# Side-chain replacements in a nanobody against a PemK/MazF family toxin

The target was a PemK/MazF family toxin from a type II toxin-antitoxin system of Fusobacteriales.

Target sequence: MTYDILGVYLVDFKANNIGGEMSGKHYALILSELSKKDYTLLAAPITSKKAGKKYRGGFTIDCTKYQKNPTHKKAFVKIRKMREISKSRIYGDKIYDLDVKDKEQLQKVFQKFFSFLDELDDIQIKAEGTF

Starting nanobody, numbered sequentially rather than by an antibody scheme: QVQLVETGGGLVQPGGSLKLSCAASGSISSIFGMGWYRQAPGKQRELVATMLSFGGTRSEDSVKGRFTISRDNAKNTVYLQMNSLKPEDTAVYYCNAISVSRGFRRYWGQGTQVTVSS

In silico complex, binder last:
Amino acid sequence: MTYDILGVYLVDFKANNIGGEMSGKHYALILSELSKKDYTLLAAPITSKKAGKKYRGGFTIDCTKYQKNPTHKKAFVKIRKMREISKSRIYGDKIYDLDVKDKEQLQKVFQKFFSFLDELDDIQIKAEGTF
Amino acid sequence: QVQLVETGGGLVQPGGSLKLSCAASGSISSIFGMGWYRQAPGKQRELVATMLSFGGTRSEDSVKGRFTISRDNAKNTVYLQMNSLKPEDTAVYYCNAISVSRGFRRYWGQGTQVTVSS
């Protein structure tokens, strides 16, 4: 089974995840599938935006661009919560693909995120810590 | 667990070309990005180019137009085509992979020496 990179699918994150975050069924953005033979791929969960709640480490999409009658008009792609998932957690057909503007937002988020990862590597190198 | 093996380094004259290869093995399904850093003697390690799983790229300004990163997904290999090489490109070039499994983790290769000299 192949999945379209930057396609949105329904994913069951189930319970008992390490870190105790994002359980149950959510839309998710497929971020990689390096081999069609692999049992896993990378995905970022998508959540509906709620009034008064702060959202970080991702970007907002306007669901009305992709769906005629979305349950919520705006959703947040949680890039900082991306993780490797089993393909068996993915249900149904592709719901939509990201448009060009949302792909541009994705790239901006990853530019910021990579800067953060570079800082962590510098600290680990100076502290002589390696894995 | 990800293992990275670099090949393709060597000695080349100014203006010459080299192509570096980095083959990834092990738990590659969790790899989100791969790329190249370099470190010259007495300097900090710096980004050269990286490619994310969805095709997004990032590179250092000083190598834009001369170095091209590419990927062969069937071989789990990224390449760095280095053209118009200058003495300032002399460094140890390290392959890097970013893995997403139970958090983010970087893996490094052992490095390959590139020397640009007359």

All structures and effects below were predicted by a structural model and, though plausible, remain unverified by experiment.

## Design 1: Ser30 to Arg and Ile31 to Val

Replacing Ser30 with Arg and Ile31 with Val appeared to impair predicted binding. Both CDR1 residues had only grazed the target, Ser30 at Leu42 and Glu84, and Ile31 at Leu34 and Leu42. The variant could not be placed reliably, and neither replacement could be singled out. The starting nanobody remained the current lead.

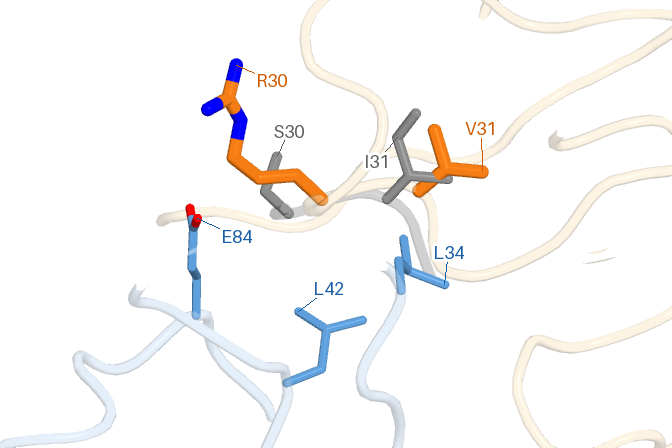
Ser30 to Arg and Ile31 to Val, with old side chains in gray, new ones in orange, and target Leu34, Leu42 and Glu84 in blue. Each close-up shows one of several predicted models, with close polar atoms joined by dashes; the text follows the consensus of the predictions, so the two can differ.

## Design 2: Arg102 to Lys

Here Arg102 to Lys was examined, and modelled binding was essentially unaffected. The CDR3 arginine had brushed target Ile18, and lysine made no lasting contact, suggesting a peripheral position. The replacement was not kept.

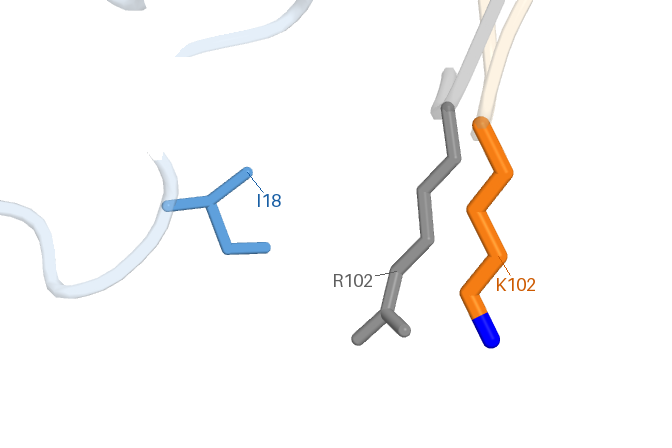
Arg102 to Lys, with target Ile18.

## Design 3: Ile28 to Gln

The Ile28 to Gln mutant looked like a wash in the prediction. Either side chain at this CDR1 position only skimmed target Leu34, so its polarity probably mattered little. Binder Ser29 gained a hydrogen bond to target Glu84 without evident benefit, and Ile28 stayed.

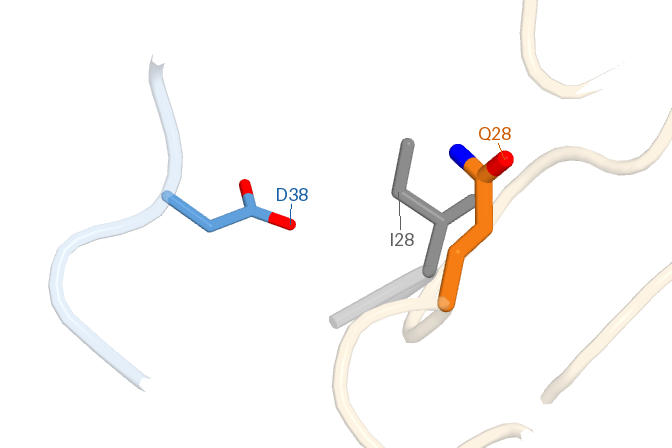
Ile28 to Gln, with target Asp38.

## Design 4: Phe54 to His

The Phe54 to His variant was predicted to bind the target worse. In CDR2, Phe54 had nestled against target Leu6, Leu106 and Phe110, whereas the variant had no dependable pose. Those hydrophobic residues probably suited a phenyl ring better than a smaller, polar imidazole. Phe54 was retained.

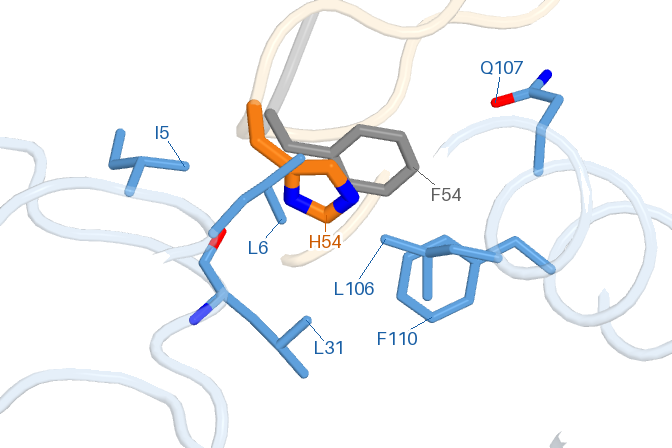
Phe54 to His, with target residues including Leu6, Leu106 and Phe110.

## Design 5: Arg106 to Glu

Logged Arg106 to Glu. Predicted affinity for the target: worsened. The CDR3 arginine had formed salt bridges with target Asp118 and Asp121. No reliable pose emerged with glutamate, whose negative charge would presumably be repelled by both. Arg106 stayed.

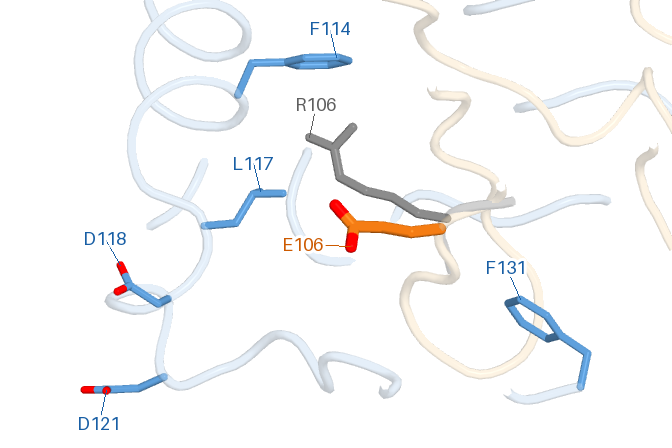
Arg106 to Glu, with target residues including Leu117, Asp118 and Asp121.

## Design 6: Ser30 to Gly and Leu52 to Tyr

Ser30 to Gly together with Leu52 to Tyr appeared to improve predicted binding greatly. In CDR2, Leu52 had rested against target Phe110 and Phe114. Tyrosine kept both and also reached Gln107 and Gln111 on the same helix, where its ring and polar tip plausibly suited the mix of aromatic and amide groups. Gly30, like serine, only grazed target Leu42 and Glu84.

Elsewhere, binder Phe54 gained a hydrogen bond between its backbone and that of target Leu31, and binder Ser101 gained one to target Glu84. Binder Phe104 lost its packing against target Met82. This design could not apportion the credit, and both replacements entered the current lead.

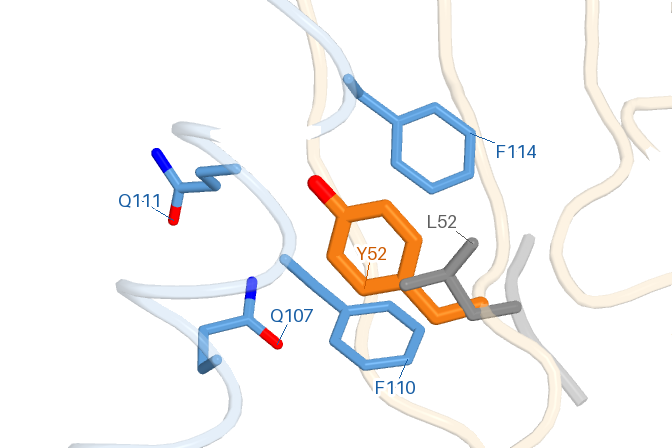
Leu52 to Tyr, with target Gln107, Phe110, Gln111 and Phe114.

## Design 7: Tyr52 to Gly

Here Tyr52 to Gly was examined, and computed binding was sharply diminished. Glycine removed the side chain that had lain along the target helix from Gln107 to Phe114, and the nanobody could no longer be placed with confidence. Lost packing and a looser backbone were the likely causes. Tyr52 was kept.

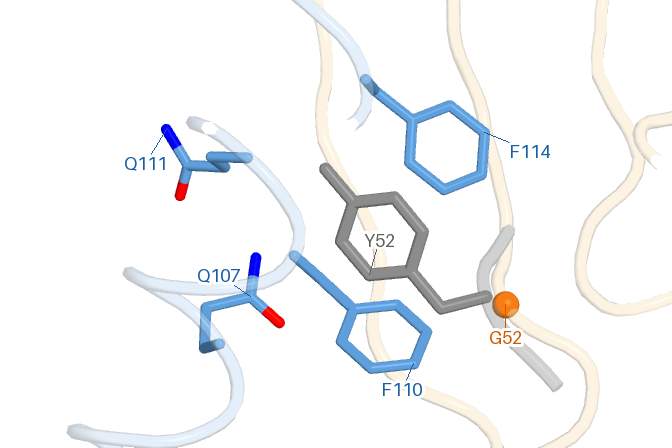
Tyr52 to Gly, laid onto the earlier design's pose, with target Gln107, Phe110, Gln111 and Phe114.

## Design 8: Ser53 to Leu

In the model, the Ser53 to Leu mutant looked like a step backward. The CDR2 serine had hydrogen-bonded to the backbone of target Leu31 and leaned on target Ser32. Leucine packed against target Ser32 and Leu34 but had no hydroxyl for that bond, and binder Phe54 lost its own backbone bond to target Leu31. Extra packing, including binder Phe104 against target Met82, apparently did not compensate. Ser53 stayed.

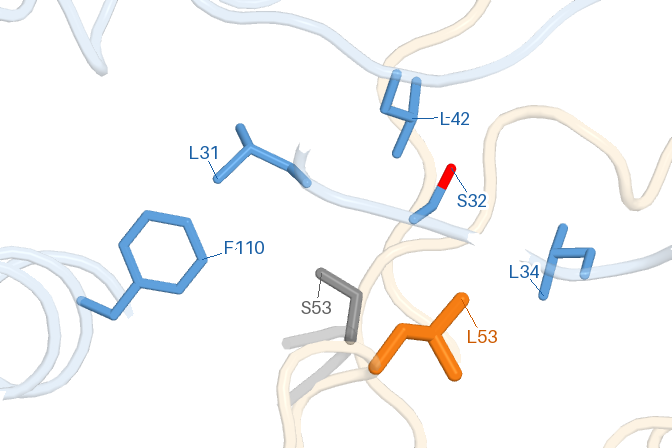
Ser53 to Leu, with target residues including Leu31, Ser32 and Leu34.

## Design 9: Ser53 to Gly

The verdict on the Ser53 to Gly variant was much weaker predicted binding. Serine's hydrogen bond gave way to faint contact with target Ile5, Leu31 and Ser32. Binder Phe32 lost its packing against target Phe113, while binder Phe104 picked up target Leu117. Added loop flexibility may have compounded the loss of the hydroxyl. The current lead stood.

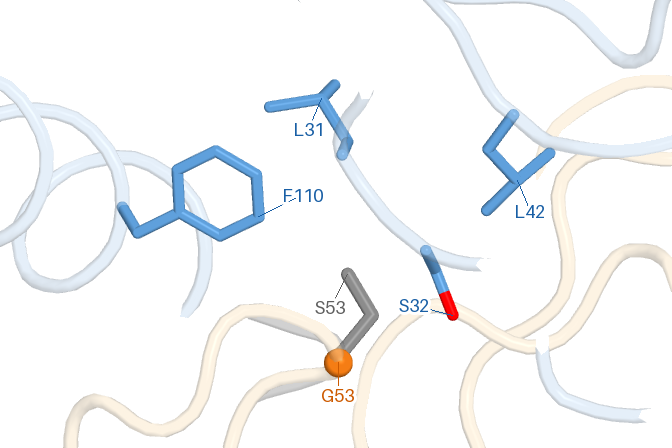
Ser53 to Gly, with target Leu31, Ser32, Leu42 and Phe110.

## Design 10: Ile31 to Lys and Gly56 to Gln

Logged Ile31 to Lys with Gly56 to Gln. Expected affinity: greatly worsened. Ile31 had lightly touched target Ser32, Leu34 and Leu42, and Gly56 in CDR2 had just reached target Gln107. The variant gave no trustworthy pose and was dropped. A charge beside the leucines, or a side chain where the loop favored glycine, could have been responsible.

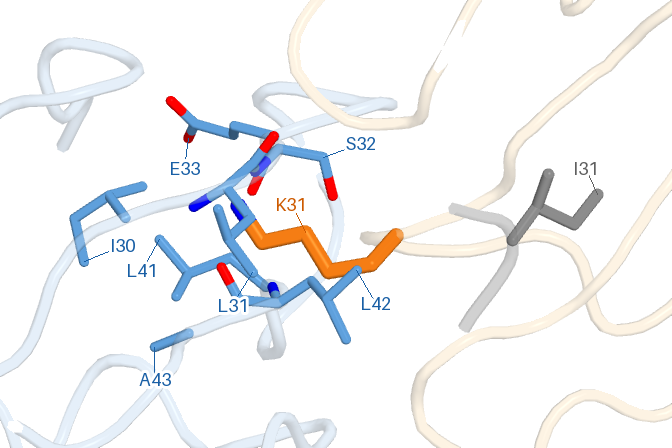
Ile31 to Lys, laid onto the earlier design's pose, with target residues including Ser32, Glu33 and Leu42.

## Design 11: Arg58 to Asn

Arg58 to Asn appeared to strengthen modelled binding by a large margin. The CDR2 arginine had packed against target Gln111 and hydrogen-bonded to target Ser115, and asparagine kept only the packing. A short, neutral amide may have fitted more easily beside the helix, but the contacts did not explain the gain. Asn58 joined the current lead.

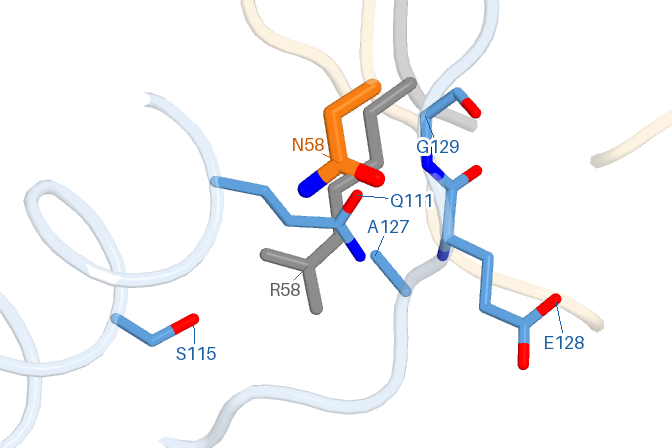
Arg58 to Asn, with target residues including Gln111, Ser115 and Glu128.

## Design 12: Ser53 to Ala

Here Ser53 to Ala was examined, and predicted binding was diminished. Alanine lost the hydrogen bond to the backbone of target Leu31 and only skimmed target Leu31, Ser32 and Leu42. Since just the hydroxyl had been removed, that group seemed useful in the current lead, which kept Ser53.

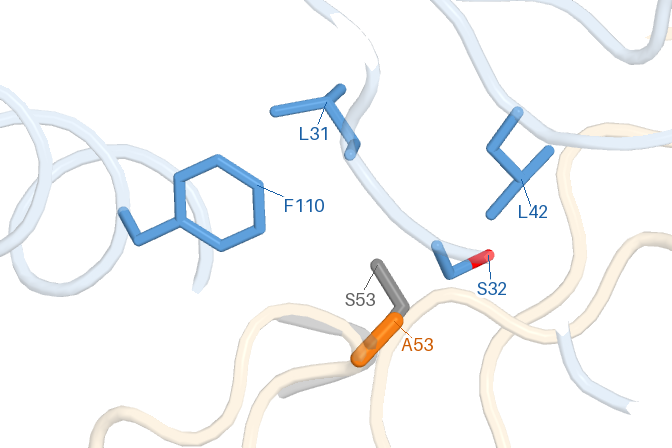
Ser53 to Ala, with target Leu31, Ser32, Leu42 and Phe110.

## Design 13: Phe32 to Ala and Ser101 to Arg

The mutant combining Phe32 to Ala and Ser101 to Arg looked like a large step backward in the prediction. In CDR1, Phe32 had contacted target Met82, Phe113 and Phe114, and alanine kept only Phe114. In CDR3, Arg101 turned serine's hydrogen bond with target Glu84 into a salt bridge.

The pose also shifted. Target Gln107 lost its packing with binder Tyr52 and met binder Phe54 instead, the backbone of binder Thr57 hydrogen-bonded to target Gln111, and binder Phe104 settled against target Leu117. Either replacement could have caused the setback, and the pair was discarded.

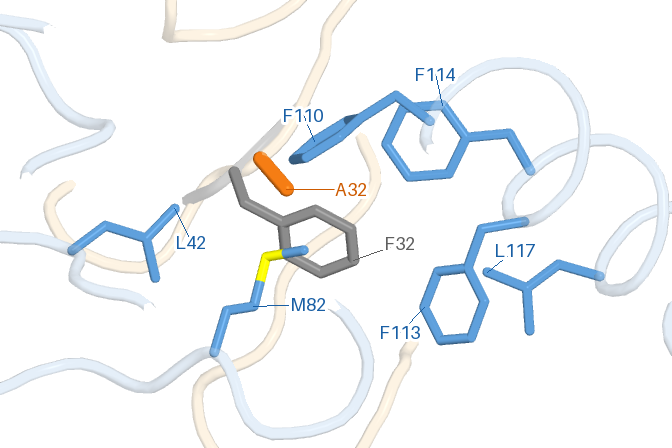
Phe32 to Ala, with target residues including Met82, Phe113 and Phe114.

## Design 14: Gly30 to Ser

The Gly30 to Ser variant was computed to bind the target worse. The restored serine pressed against target Glu84, which glycine had scarcely reached, so lost contact was not an obvious cause. Glycine may have allowed a backbone shape that suited this version of CDR1, and it was retained.

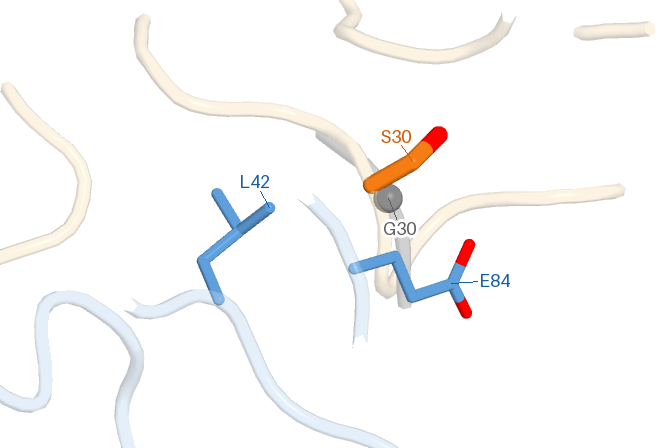
Gly30 to Ser, with target Leu42 and Glu84.

## Design 15: Phe32 to Ala

Logged Phe32 to Ala alone. Predicted affinity: improved. Of target Met82, Phe113 and Phe114, alanine still packed against only Met82. Removing the ring may have eased crowding, although the contacts did not establish this. The result suggested that Arg101, alone or in combination, had caused the loss in design 13. Ala32 entered the current lead.

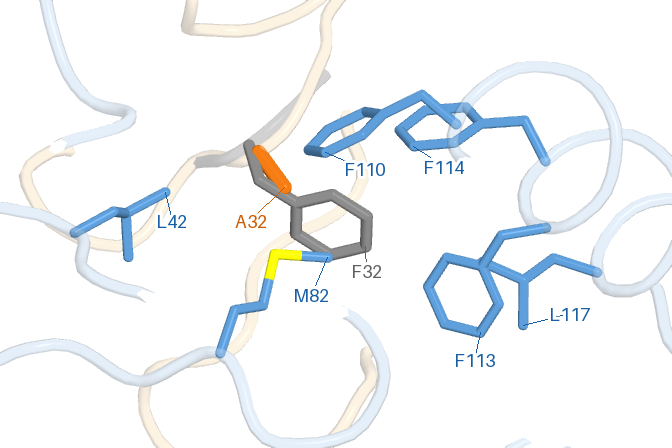
Phe32 to Ala, with target residues including Leu42, Met82, Phe113 and Phe114.

## Design 16: Gly30 to Ser and Ser53 to Ala

Gly30 to Ser with Ser53 to Ala appeared to have little effect on predicted binding. Ser30 again packed against target Glu84, Ala53 again lost the bond to target Leu31, and binder Ser101 lost its bond to target Glu84. Each replacement had been unfavorable alone while the binder carried Phe32, so their costs seemed to depend on context in a way the contacts left unexplained. Neither was carried forward.

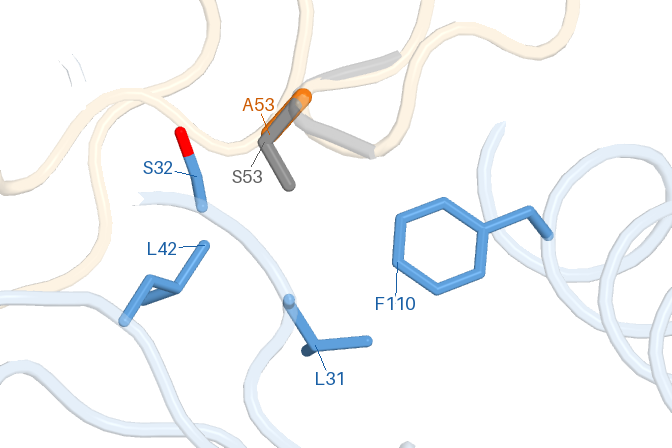
Ser53 to Ala, with target Leu31, Ser32, Leu42 and Phe110.

## Design 17: Val100 to Trp

Here Val100 to Trp was examined, and modelled binding fell steeply. The CDR3 valine had fitted against target Met82 and Arg83, while tryptophan yielded no convincing pose. Its indole was probably too bulky for that space. Val100 stayed.

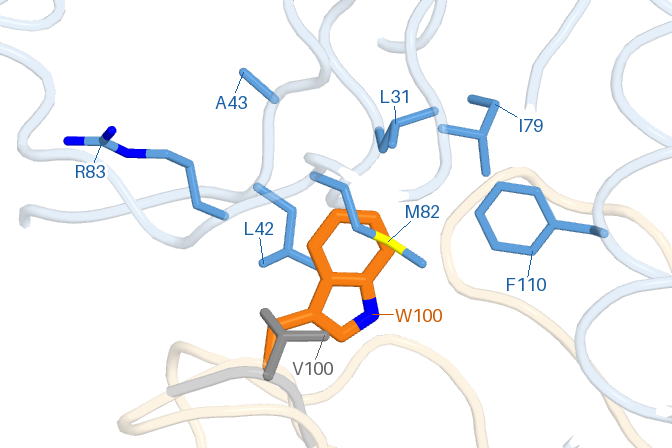
Val100 to Trp, laid onto the earlier design's pose, with target residues including Leu42, Met82 and Arg83.

## Design 18: Gly30 to Ser and Ser101 to Arg

The mutant pairing Gly30 to Ser with Ser101 to Arg looked like a major setback for predicted binding. Gly30 had grazed target Leu42 and Glu84, and Ser101 had hydrogen-bonded to that same glutamate. The variant had no reliable pose and was set aside. Both designs containing Arg101 fared badly, hinting that it was too large despite its complementary charge, but it was never tested alone.

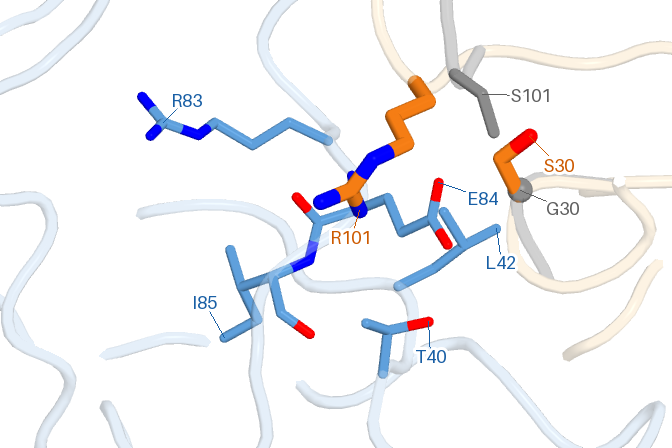
Ser101 to Arg and Gly30 to Ser, laid onto the earlier design's pose, with target residues including Leu42, Arg83 and Glu84.

## The final design and what the predictions favored

Design 15 was the best overall, carrying Ser30 to Gly, Phe32 to Ala, Leu52 to Tyr and Arg58 to Asn. It was predicted to bind far better than the starting nanobody, with a confidently modelled interface.

Final sequence: QVQLVETGGGLVQPGGSLKLSCAASGSISGIAGMGWYRQAPGKQRELVATMYSFGGTNSEDSVKGRFTISRDNAKNTVYLQMNSLKPEDTAVYYCNAISVSRGFRRYWGQGTQVTVSS

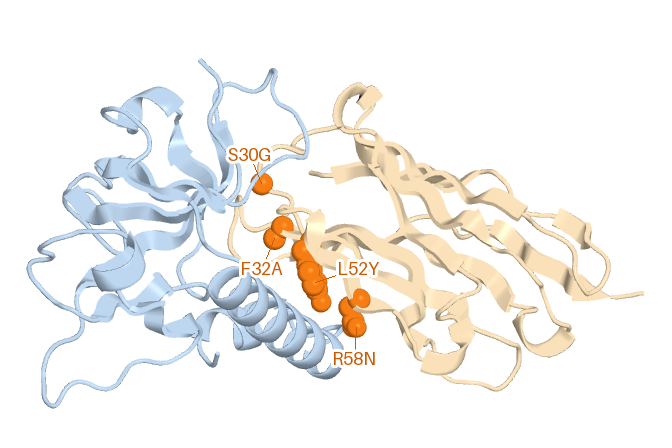
The whole final complex, with the target in pale blue, the binder in pale orange, and side chains that differ from the start as orange spheres.

The predictions favored aromatic side chains in CDR2: Tyr52 along target Gln107, Phe110 and Phe114, and Phe54 against target Leu6, Leu106 and Phe110. Binder Ile98 and Phe104 added hydrophobic packing but were never varied. Among polar contacts, the predictions favored a positive Arg106 facing target Asp118 and Asp121, and small hydroxyl-bearing residues at Ser53, for the backbone of target Leu31, and probably Ser101, for target Glu84.

Elsewhere on the binder, compact residues did best: Gly30, Ala32, Asn58 and Val100, although the preferences at 30 and 53 depended on context. The changes to avoid, by these predictions, were glycine at 52 or 53, leucine at 53, a polar ring at 54, a negative charge at 106, and bulk at 100 and probably 101.